Side-chain changes in a minibinder designed against a bacterial YgjP-like metallopeptidase domain-containing protein

Target sequence: MLVVHTKILQDRTKQEQEVAYTIRKSKRTKSVSLTVHADGTVVVTLPFRAMDSIAAAFVREKEEWLLRRMNYFRKFENTALVSLTRKDYLKNKERARALAHERIEHFNFLYKYSYNSVSIRDQKTCWGSCSSKKNLSFNYKIVFISEALRDYVIVHELCHLQELNHSKNFWALVARTIPNYKECKKELGRIL

Starting binder sequence: MLRLVRVIEVEEFLELFTDFTSIMIHLKNGKSREFARFRREDRDFVAVFIPLDDEDYAAIFEIDEDDEDLDDDLEELFDEFFD

Computed backbone of the complex, before any changes:
Amino acid sequence: MLVVHTKILQDRTKQEQEVAYTIRKSKRTKSVSLTVHADGTVVVTLPFRAMDSIAAAFVREKEEWLLRRMNYFRKFENTALVSLTRKDYLKNKERARALAHERIEHFNFLYKYSYNSVSIRDQKTCWGSCSSKKNLSFNYKIVFISEALRDYVIVHELCHLQELNHSKNFWALVARTIPNYKECKKELGRIL
Amino acid sequence: MLRLVRVIEVEEFLELFTDFTSIMIHLKNGKSREFARFRREDRDFVAVFIPLDDEDYAAIFEIDEDDEDLDDDLEELFDEFFD
Repeated sequence: MLVVHTKILQDRTKQEQEVAYTIRKSKRTKSVSLTVHADGTVVVTLPFRAMDSIAAAFVREKEEWLLRRMNYFRKFENTALVSLTRKDYLKNKERARALAHERIEHFNFLYKYSYNSVSIRDQKTCWGSCSSKKNLSFNYKIVFISEALRDYVIVHELCHLQELNHSKNFWALVARTIPNYKECKKELGRIL
Repeated sequence: MLRLVRVIEVEEFLELFTDFTSIMIHLKNGKSREFARFRREDRDFVAVFIPLDDEDYAAIFEIDEDDEDLDDDLEELFDEFFD
């Protein structure tokens, strides 16, 4: 496995940023791809017979995108919620489930949407979801954030029972109970 | 097989999801497209980022456990959304 170190000029600051990436060759892929993992590691995947120089060329071509994604993930590496463990999930799962049901009932008194189920998960990737089968899911970490942010997550998923897309209609539904949803969106992106 | 689950703004995806893998793939037609992969509840998902005039959108698909060639499925999906 080859590790390559390169320097990329950052457009905004005009400073060079050192980037390390691993080259991986695979018989299962037909395409060149550039992958940024949440921990900040970077991998270029090449078809098995491709020349290594193709990786350097693709990285250079996509350097602006690469820096944006590396910087995006870097800003989350020191959040307090990152240190929570499986034990914390098991300890708080039922409290989170009770909280989710309570807040769903509160808001759904207005919305009156039907849903199939509510589950609590230990997800590193999201605060909540709504499946096409109307199954609602929430991160147990909702017990550790403010009531305003927790309620935004609840309402956001409830409104997906009516509007799958984030159209103006969707946001109009959310705004009926969470008029400051834009602030909530921004603050949530800094936490998980 | 990819099954559409939800469509949200990319800005919202990035605010709601922090533990995903970002991939830039070079397609057969010479164009490059971005998508994200993540797991939830032991299920695999792909978010395809679709640029529109006002906002970029993330279309979230669930990956079938039996999907044998994700690359081909993604190329077909990108052809549907972008060309």

All structures and effects described here were computed, and none rests on a binding measurement.

Round 1 introduced M24W+R39K. In comparison to the baseline, here the starting binder, the variant showed a large loss of predicted affinity. Binder Met24, on the second strand, had paired its backbone with target Leu34 and rested its side chain against target Phe58, Lys62 and Trp65, whereas binder Arg39 only grazed target Thr125. The variant could not be placed reliably. A rigid indole may have been too bulky for the space that methionine filled, although the two changes were not separated.

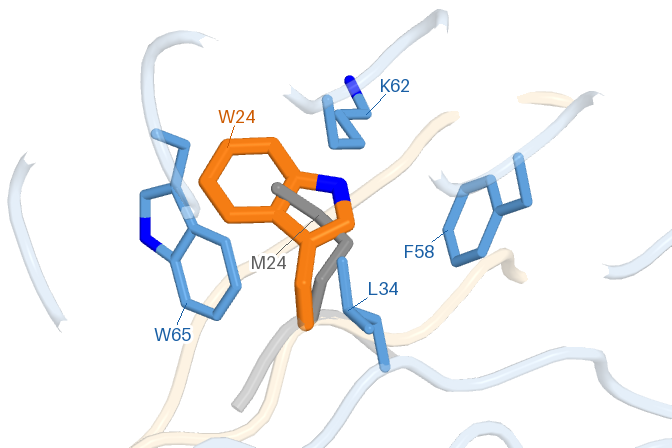
M24W with target Leu34, Phe58, Lys62 and Trp65, showing the old side chain in gray, the new one in orange and target residues in blue. These views use one predicted model apiece and draw its polar contacts as dashes; the text goes by what most predictions agree on, which may be fewer bonds.

In round 2, R39K+E41A seemed to do nothing to predicted affinity. Binder position 39, on the third strand, lost its marginal contact, and loop position 41 had no lasting contact before or after. The tolerance of Lys39 here pointed to Trp24 as the likelier cause of the previous loss.

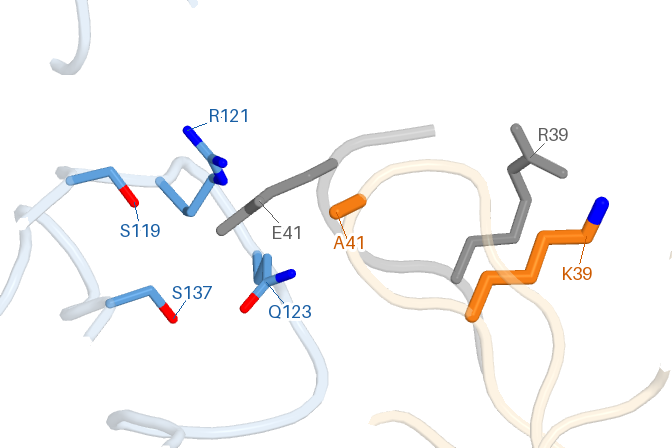
E41A and R39K with target Ser119, Arg121, Gln123 and Ser137.

For round 3, modeling suggested that, upon H26L, the binder gained affinity. Binder His26, on the second strand, had made backbone hydrogen bonds to target Ser31 and Val32 and touched target Val32 and Phe58. Leu26 instead lay against target Ser31 and Ser33, consistent with the strand sliding along its partner. Leucine is easier to bury than a polar imidazole, but the contacts alone did not explain the gain. H26L entered the baseline.

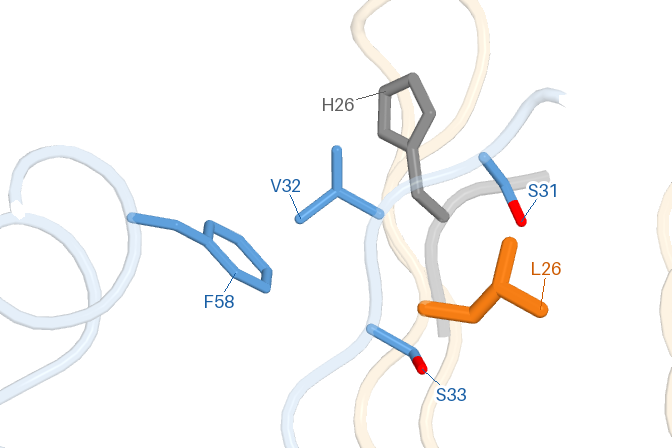
H26L with target Ser31, Val32, Ser33 and Phe58.

Round 4 combined S22A+I23T+E75N, and this binder showed a predicted gain in affinity over the baseline. In that baseline, binder Ile23 paired with target Val36, and binder Ser22 lay against target His37. Now Ala22 took over the backbone pairing and nestled against target Trp65 and Arg69, while Thr23 hydrogen-bonded to target Thr35. This restored the starting strand alignment, perhaps because a small nonpolar residue suited the face toward Trp65 and a hydroxyl suited the other. In the binder's second helix, Asn75 gave up the hydrogen bonds of Glu75 to target Thr29, Lys30 and Ser31. All three changes were carried forward, with their individual contributions unresolved.

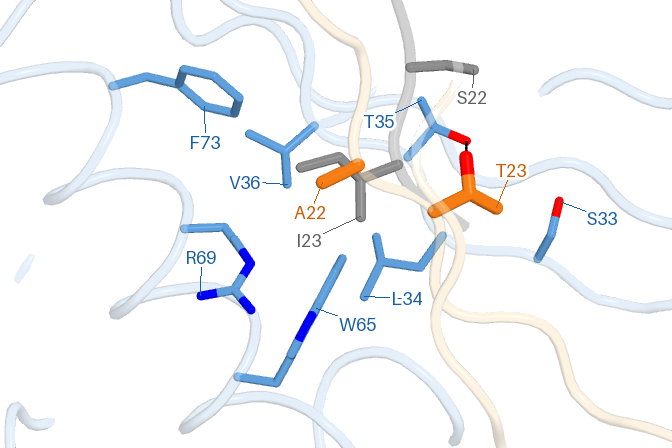
S22A and I23T with target Ser33, Leu34, Thr35, Val36, Trp65, Arg69 and Phe73, the old binder overlaid on the new pose.

In round 5, A22N+T23M+E68D seemed to hurt predicted binding severely. The strand slipped again: binder Met23 paired with target Val36 and faced target Arg69, Tyr72 and Phe73, while binder Asn22 moved to target Thr35 and His37. Binder Met24 lost its pairing with target Leu34 and its contact with target Phe58, and binder Asp68 lacked the backbone hydrogen bond of Glu68 to target Arg28. Placing a polar residue before a hydrophobic one may have encouraged the slip.

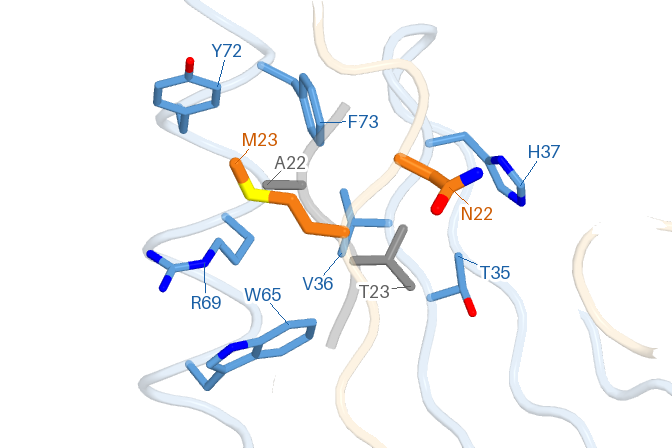
T23M and A22N with target Thr35, Val36, His37, Trp65, Arg69, Tyr72 and Phe73, the old binder overlaid on the new pose.

Round 6 tested E34K+D72Y, upon which the modeled binder lost much of its affinity. Binder Glu34, on the third strand, had hydrogen-bonded to target Trp65 and formed a salt bridge with target Arg69. Lys34 still touched the tryptophan but made neither bond, and plausibly repelled the arginine. Binder Tyr72 lost the faint contact of Asp72 with target Lys30. Both changes removed an acid near a basic target residue, so either could have contributed.

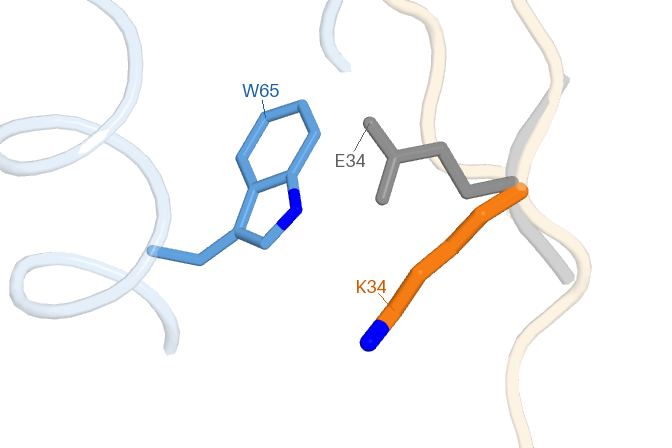
E34K with target Trp65, the old binder overlaid on the new pose.

The round 7 binder, carrying F17V+T18R, showed essentially the same predicted affinity as the baseline. In the loop after the binder's first helix, Val17 lost the backbone hydrogen bond of Phe17 to target Tyr72, while Arg18 settled against target Phe76, where Thr18 had made only glancing contacts nearby. The effects were apparently small or offsetting, and neither change was kept.

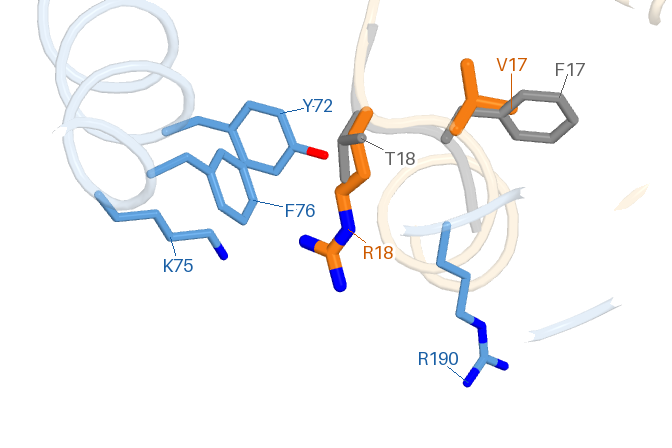
T18R and F17V with target Tyr72, Lys75, Phe76 and Arg190, the old binder overlaid on the new pose.

In round 8, T21R+T23I+E34F appeared to hurt greatly, and the prediction gave no dependable binding geometry. Binder Thr21 had rested against target His37, binder Thr23 had bonded to target Thr35, and binder Glu34 had engaged target Trp65 and Arg69. Neither isoleucine nor phenylalanine could supply those polar bonds, and arginine added bulk and positive charge. No single cause could be assigned, though this was another loss involving removal of the acid at position 34.

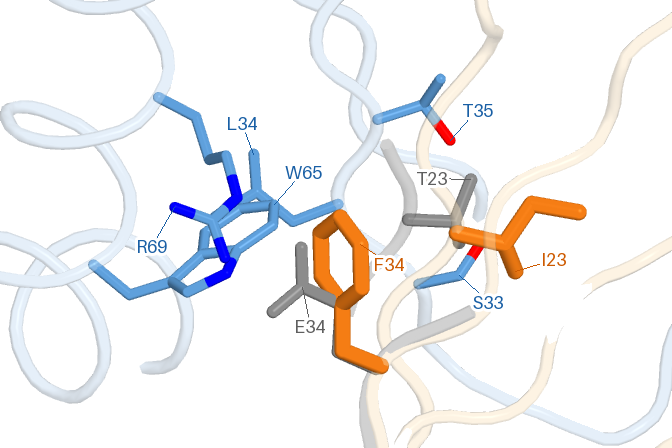
T23I and E34F with target Ser33, Leu34, Thr35, Trp65 and Arg69, the variant overlaid on the earlier design's pose.

Modeling of round 9 suggested that, upon L14Y+A36L, the binder gained affinity. Tyr14, in the binder's first helix, stayed against target Tyr72 as Leu14 had, and exchanged a backbone hydrogen bond to that residue for a hydrogen bond to target Arg69. Binder Leu36, on the third strand, just reached Arg69, which Ala36 had not. Elsewhere, binder Asp69 gained a salt bridge with target Lys30, and binder Asp71 switched from target Thr29 to the backbone of target Lys30 and Ser31. Tyrosine's ring and hydroxyl plausibly suited neighboring aromatic and charged partners, but it was not tested alone. Both changes joined the baseline.

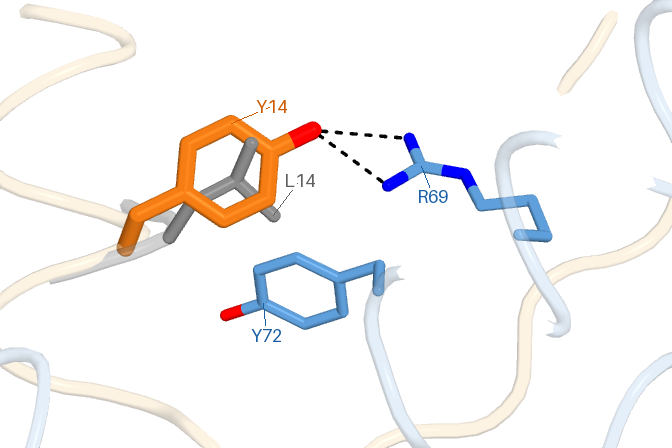
L14Y with target Arg69 and Tyr72, the old binder overlaid on the new pose.

Round 10 introduced I25E+E34D, and relative to the baseline this binder showed a large predicted loss of affinity. Binder Glu25 kept the contacts of Ile25 with target Ser31 and Ser33 and added a hydrogen bond to Ser31, while the shorter binder Asp34 retained the interactions of Glu34. The visible losses lay elsewhere: binder Leu26 left target Val32, and binder Asp69 and Asp71 lost their bonds to target Lys30.

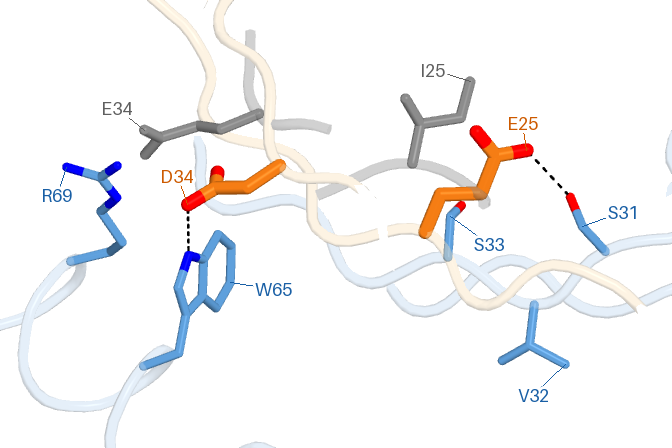
I25E and E34D with target Ser31, Val32, Ser33, Trp65 and Arg69.

In round 11, E11D+D66E+D71E seemed to make no difference to modeled binding. Asp11, in the binder's first helix, lost the salt bridge of Glu11 to target Lys185, and binder loop position 66 remained out of contact. Binder Glu71 preserved the hydrogen bonds to the backbone of target Lys30 and Ser31 and also leaned against Lys30. The Lys185 bridge thus appeared dispensable in this combination.

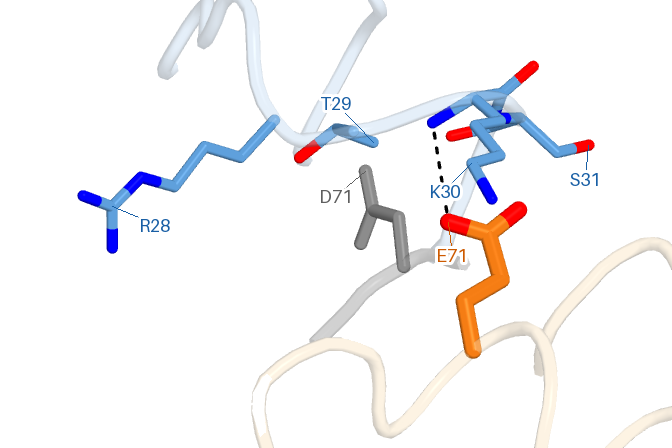
D71E with target Arg28, Thr29, Lys30 and Ser31.

For round 12, modeling indicated that, upon E41I, the binder retained its affinity. Binder Glu41, which by now formed a salt bridge with target Arg121, gave way to an isoleucine against target Trp127, Tyr152 and His156, and the binder repositioned. Trading an ion pair for contact with aromatic rings apparently brought no net benefit, and Glu41 stayed.

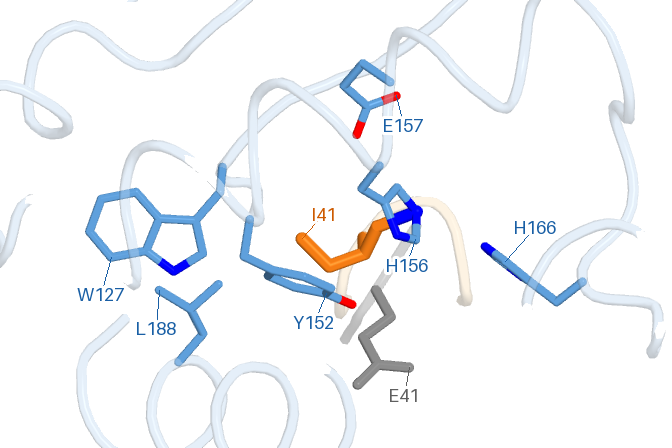
E41I with target Trp127, Tyr152, His156, Glu157, His166 and Leu188, the old binder overlaid on the new pose.

The round 13 binder carried I50V+E65P+D71E and was predicted to bind about as well as the baseline. Binder positions 50, on the fourth strand, and 65, in a loop, stayed clear of the target. Binder Glu71 again held the backbone of target Lys30 and Ser31 and added a hydrogen bond to target Thr29, while the binder's placement altered and its Asp69 lost the bridge to Lys30. Either acid seemed adequate at position 71.

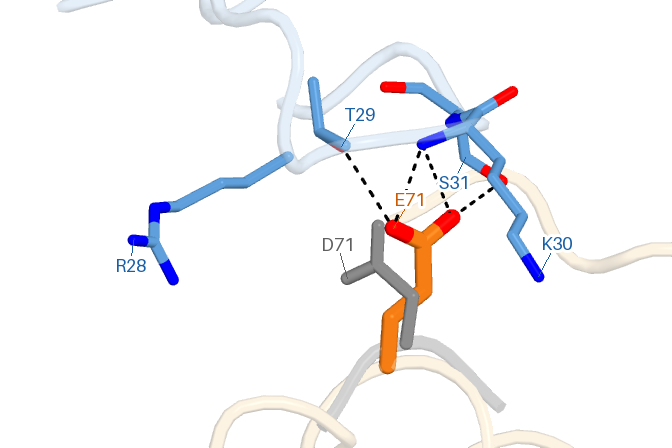
D71E with target Arg28, Thr29, Lys30 and Ser31.

In round 14, I25E on its own seemed to hurt predicted binding. Binder Glu25 again added a hydrogen bond to target Ser31, but binder Asp69 lost its bridge to target Lys30 and binder Asp71 lost its hold on the neighboring target backbone. The new carboxylate may have competed with these acids for the same loop, or been costly to desolvate. The loss was smaller than in round 10, suggesting that E34D had added a penalty that its contacts did not reveal.

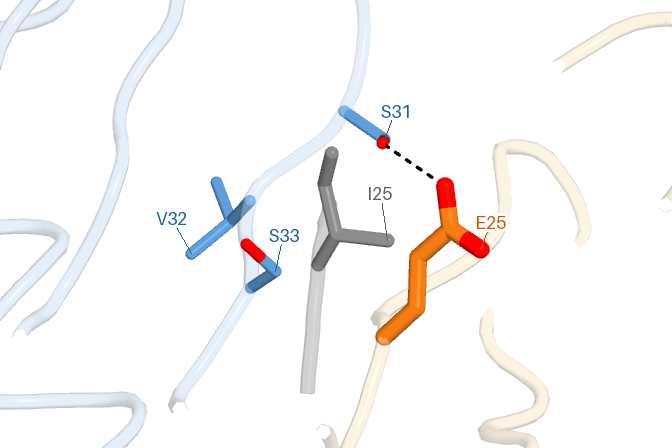
I25E with target Ser31, Val32 and Ser33.

Round 15 isolated T18R, upon which the modeled binder kept roughly the same affinity. Binder Thr18 had touched target Phe76 and hydrogen-bonded to the backbone of target Thr125 and Leu192. Arg18 kept only the Phe76 contact. In agreement with round 7, this loop position did not appear to require threonine.

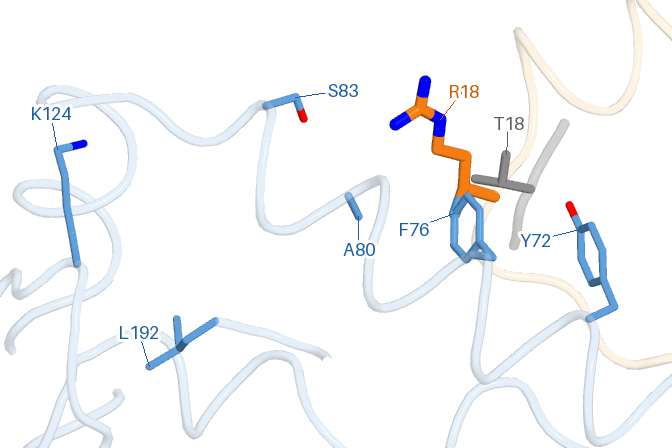
T18R with target Tyr72, Phe76, Ala80, Ser83, Lys124 and Leu192.

In round 16, the binder carrying T21S+I25Y showed no clear change in predicted affinity from the baseline. Binder Ser21 remained against target His37, and binder Tyr25 touched target Ser31 but no longer Ser33. Binder Asp71 lost its bond to Ser31, while binder Leu26 gained one. Tolerance of a large neutral ring suggested that charge, more than size, had been the difficulty with Glu25.

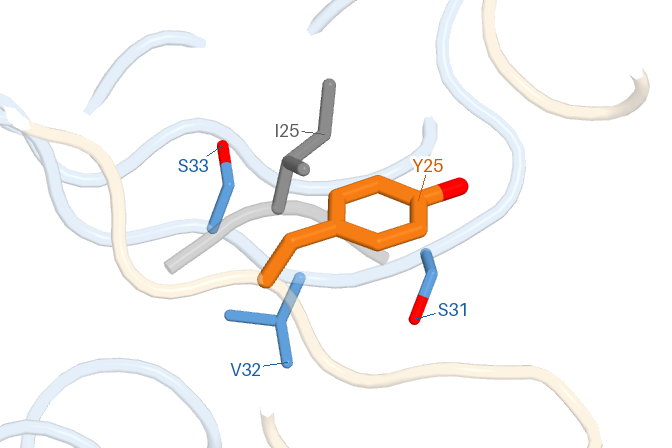
I25Y with target Ser31, Val32 and Ser33.

In round 17, L16F+T18I+F20L seemed to reduce predicted affinity. Phe16, in the binder's first helix, reached target Trp127 and His156, where Leu16 had only brushed target Thr125, Cys126 and Gly128. Binder Ile18 kept the backbone bond to target Thr125 but lost the Phe76 contact and the Leu192 hydrogen bond. Binder Leu20 touched only target Phe73, whereas Phe20 had also engaged target Tyr72. Reduced contact with this aromatic cluster may have outweighed the additions, but the changes were not separated.

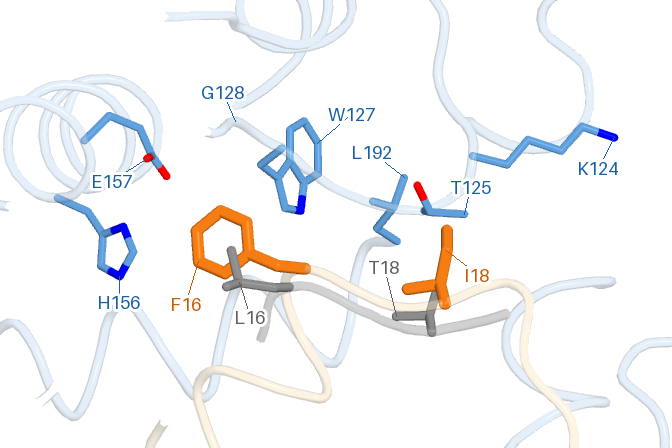
T18I and L16F with target Lys124, Thr125, Trp127, Gly128, His156, Glu157 and Leu192.

The best design was therefore that of round 9, carrying L14Y+S22A+I23T+H26L+A36L+E75N. It had a confidently modeled interface and was predicted to bind far better than the starting binder.

Final binder sequence: MLRLVRVIEVEEFYELFTDFTATMILLKNGKSREFLRFRREDRDFVAVFIPLDDEDYAAIFEIDEDDEDLDDDLNELFDEFFD

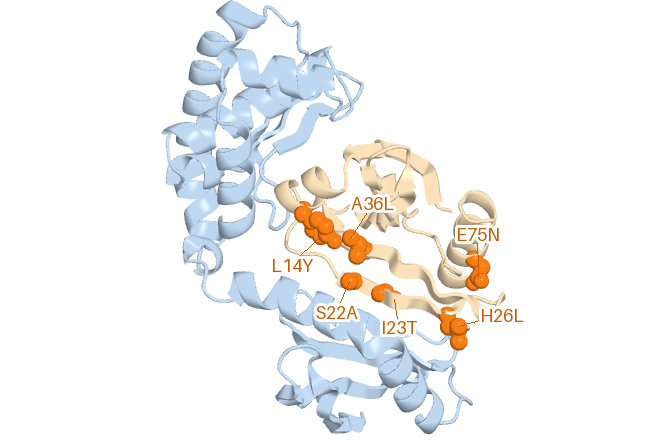
The final complex, with the target in pale blue, the binder in pale orange and side chains that differ from the start as orange spheres.

Overall, the predictions favored a binder strand whose backbone paired with target Val32, Leu34 and Val36. On the face toward target Phe58 and Trp65, they favored small Ala22, flexible Met24 and hydrophobic Leu26 in the binder. On the other face, they favored a hydroxyl at binder position 23 for target Thr35 and an uncharged residue at 25. Around target Trp65, Arg69, Tyr72 and Phe73, the preferred binders had glutamate at 34 and aromatic residues at 14 and 20, while an acid at binder position 71 held the target loop at Lys30. Binder positions 11, 18, 39 and 41 tolerated some substitution.

The predictions disfavored glutamate at binder position 25 and, on the evidence of combined changes only, tryptophan at 24, asparagine at 22 followed by methionine at 23, and replacement of Glu34, even by aspartate. New contacts were not enough to improve predicted binding when established ones were lost alongside them.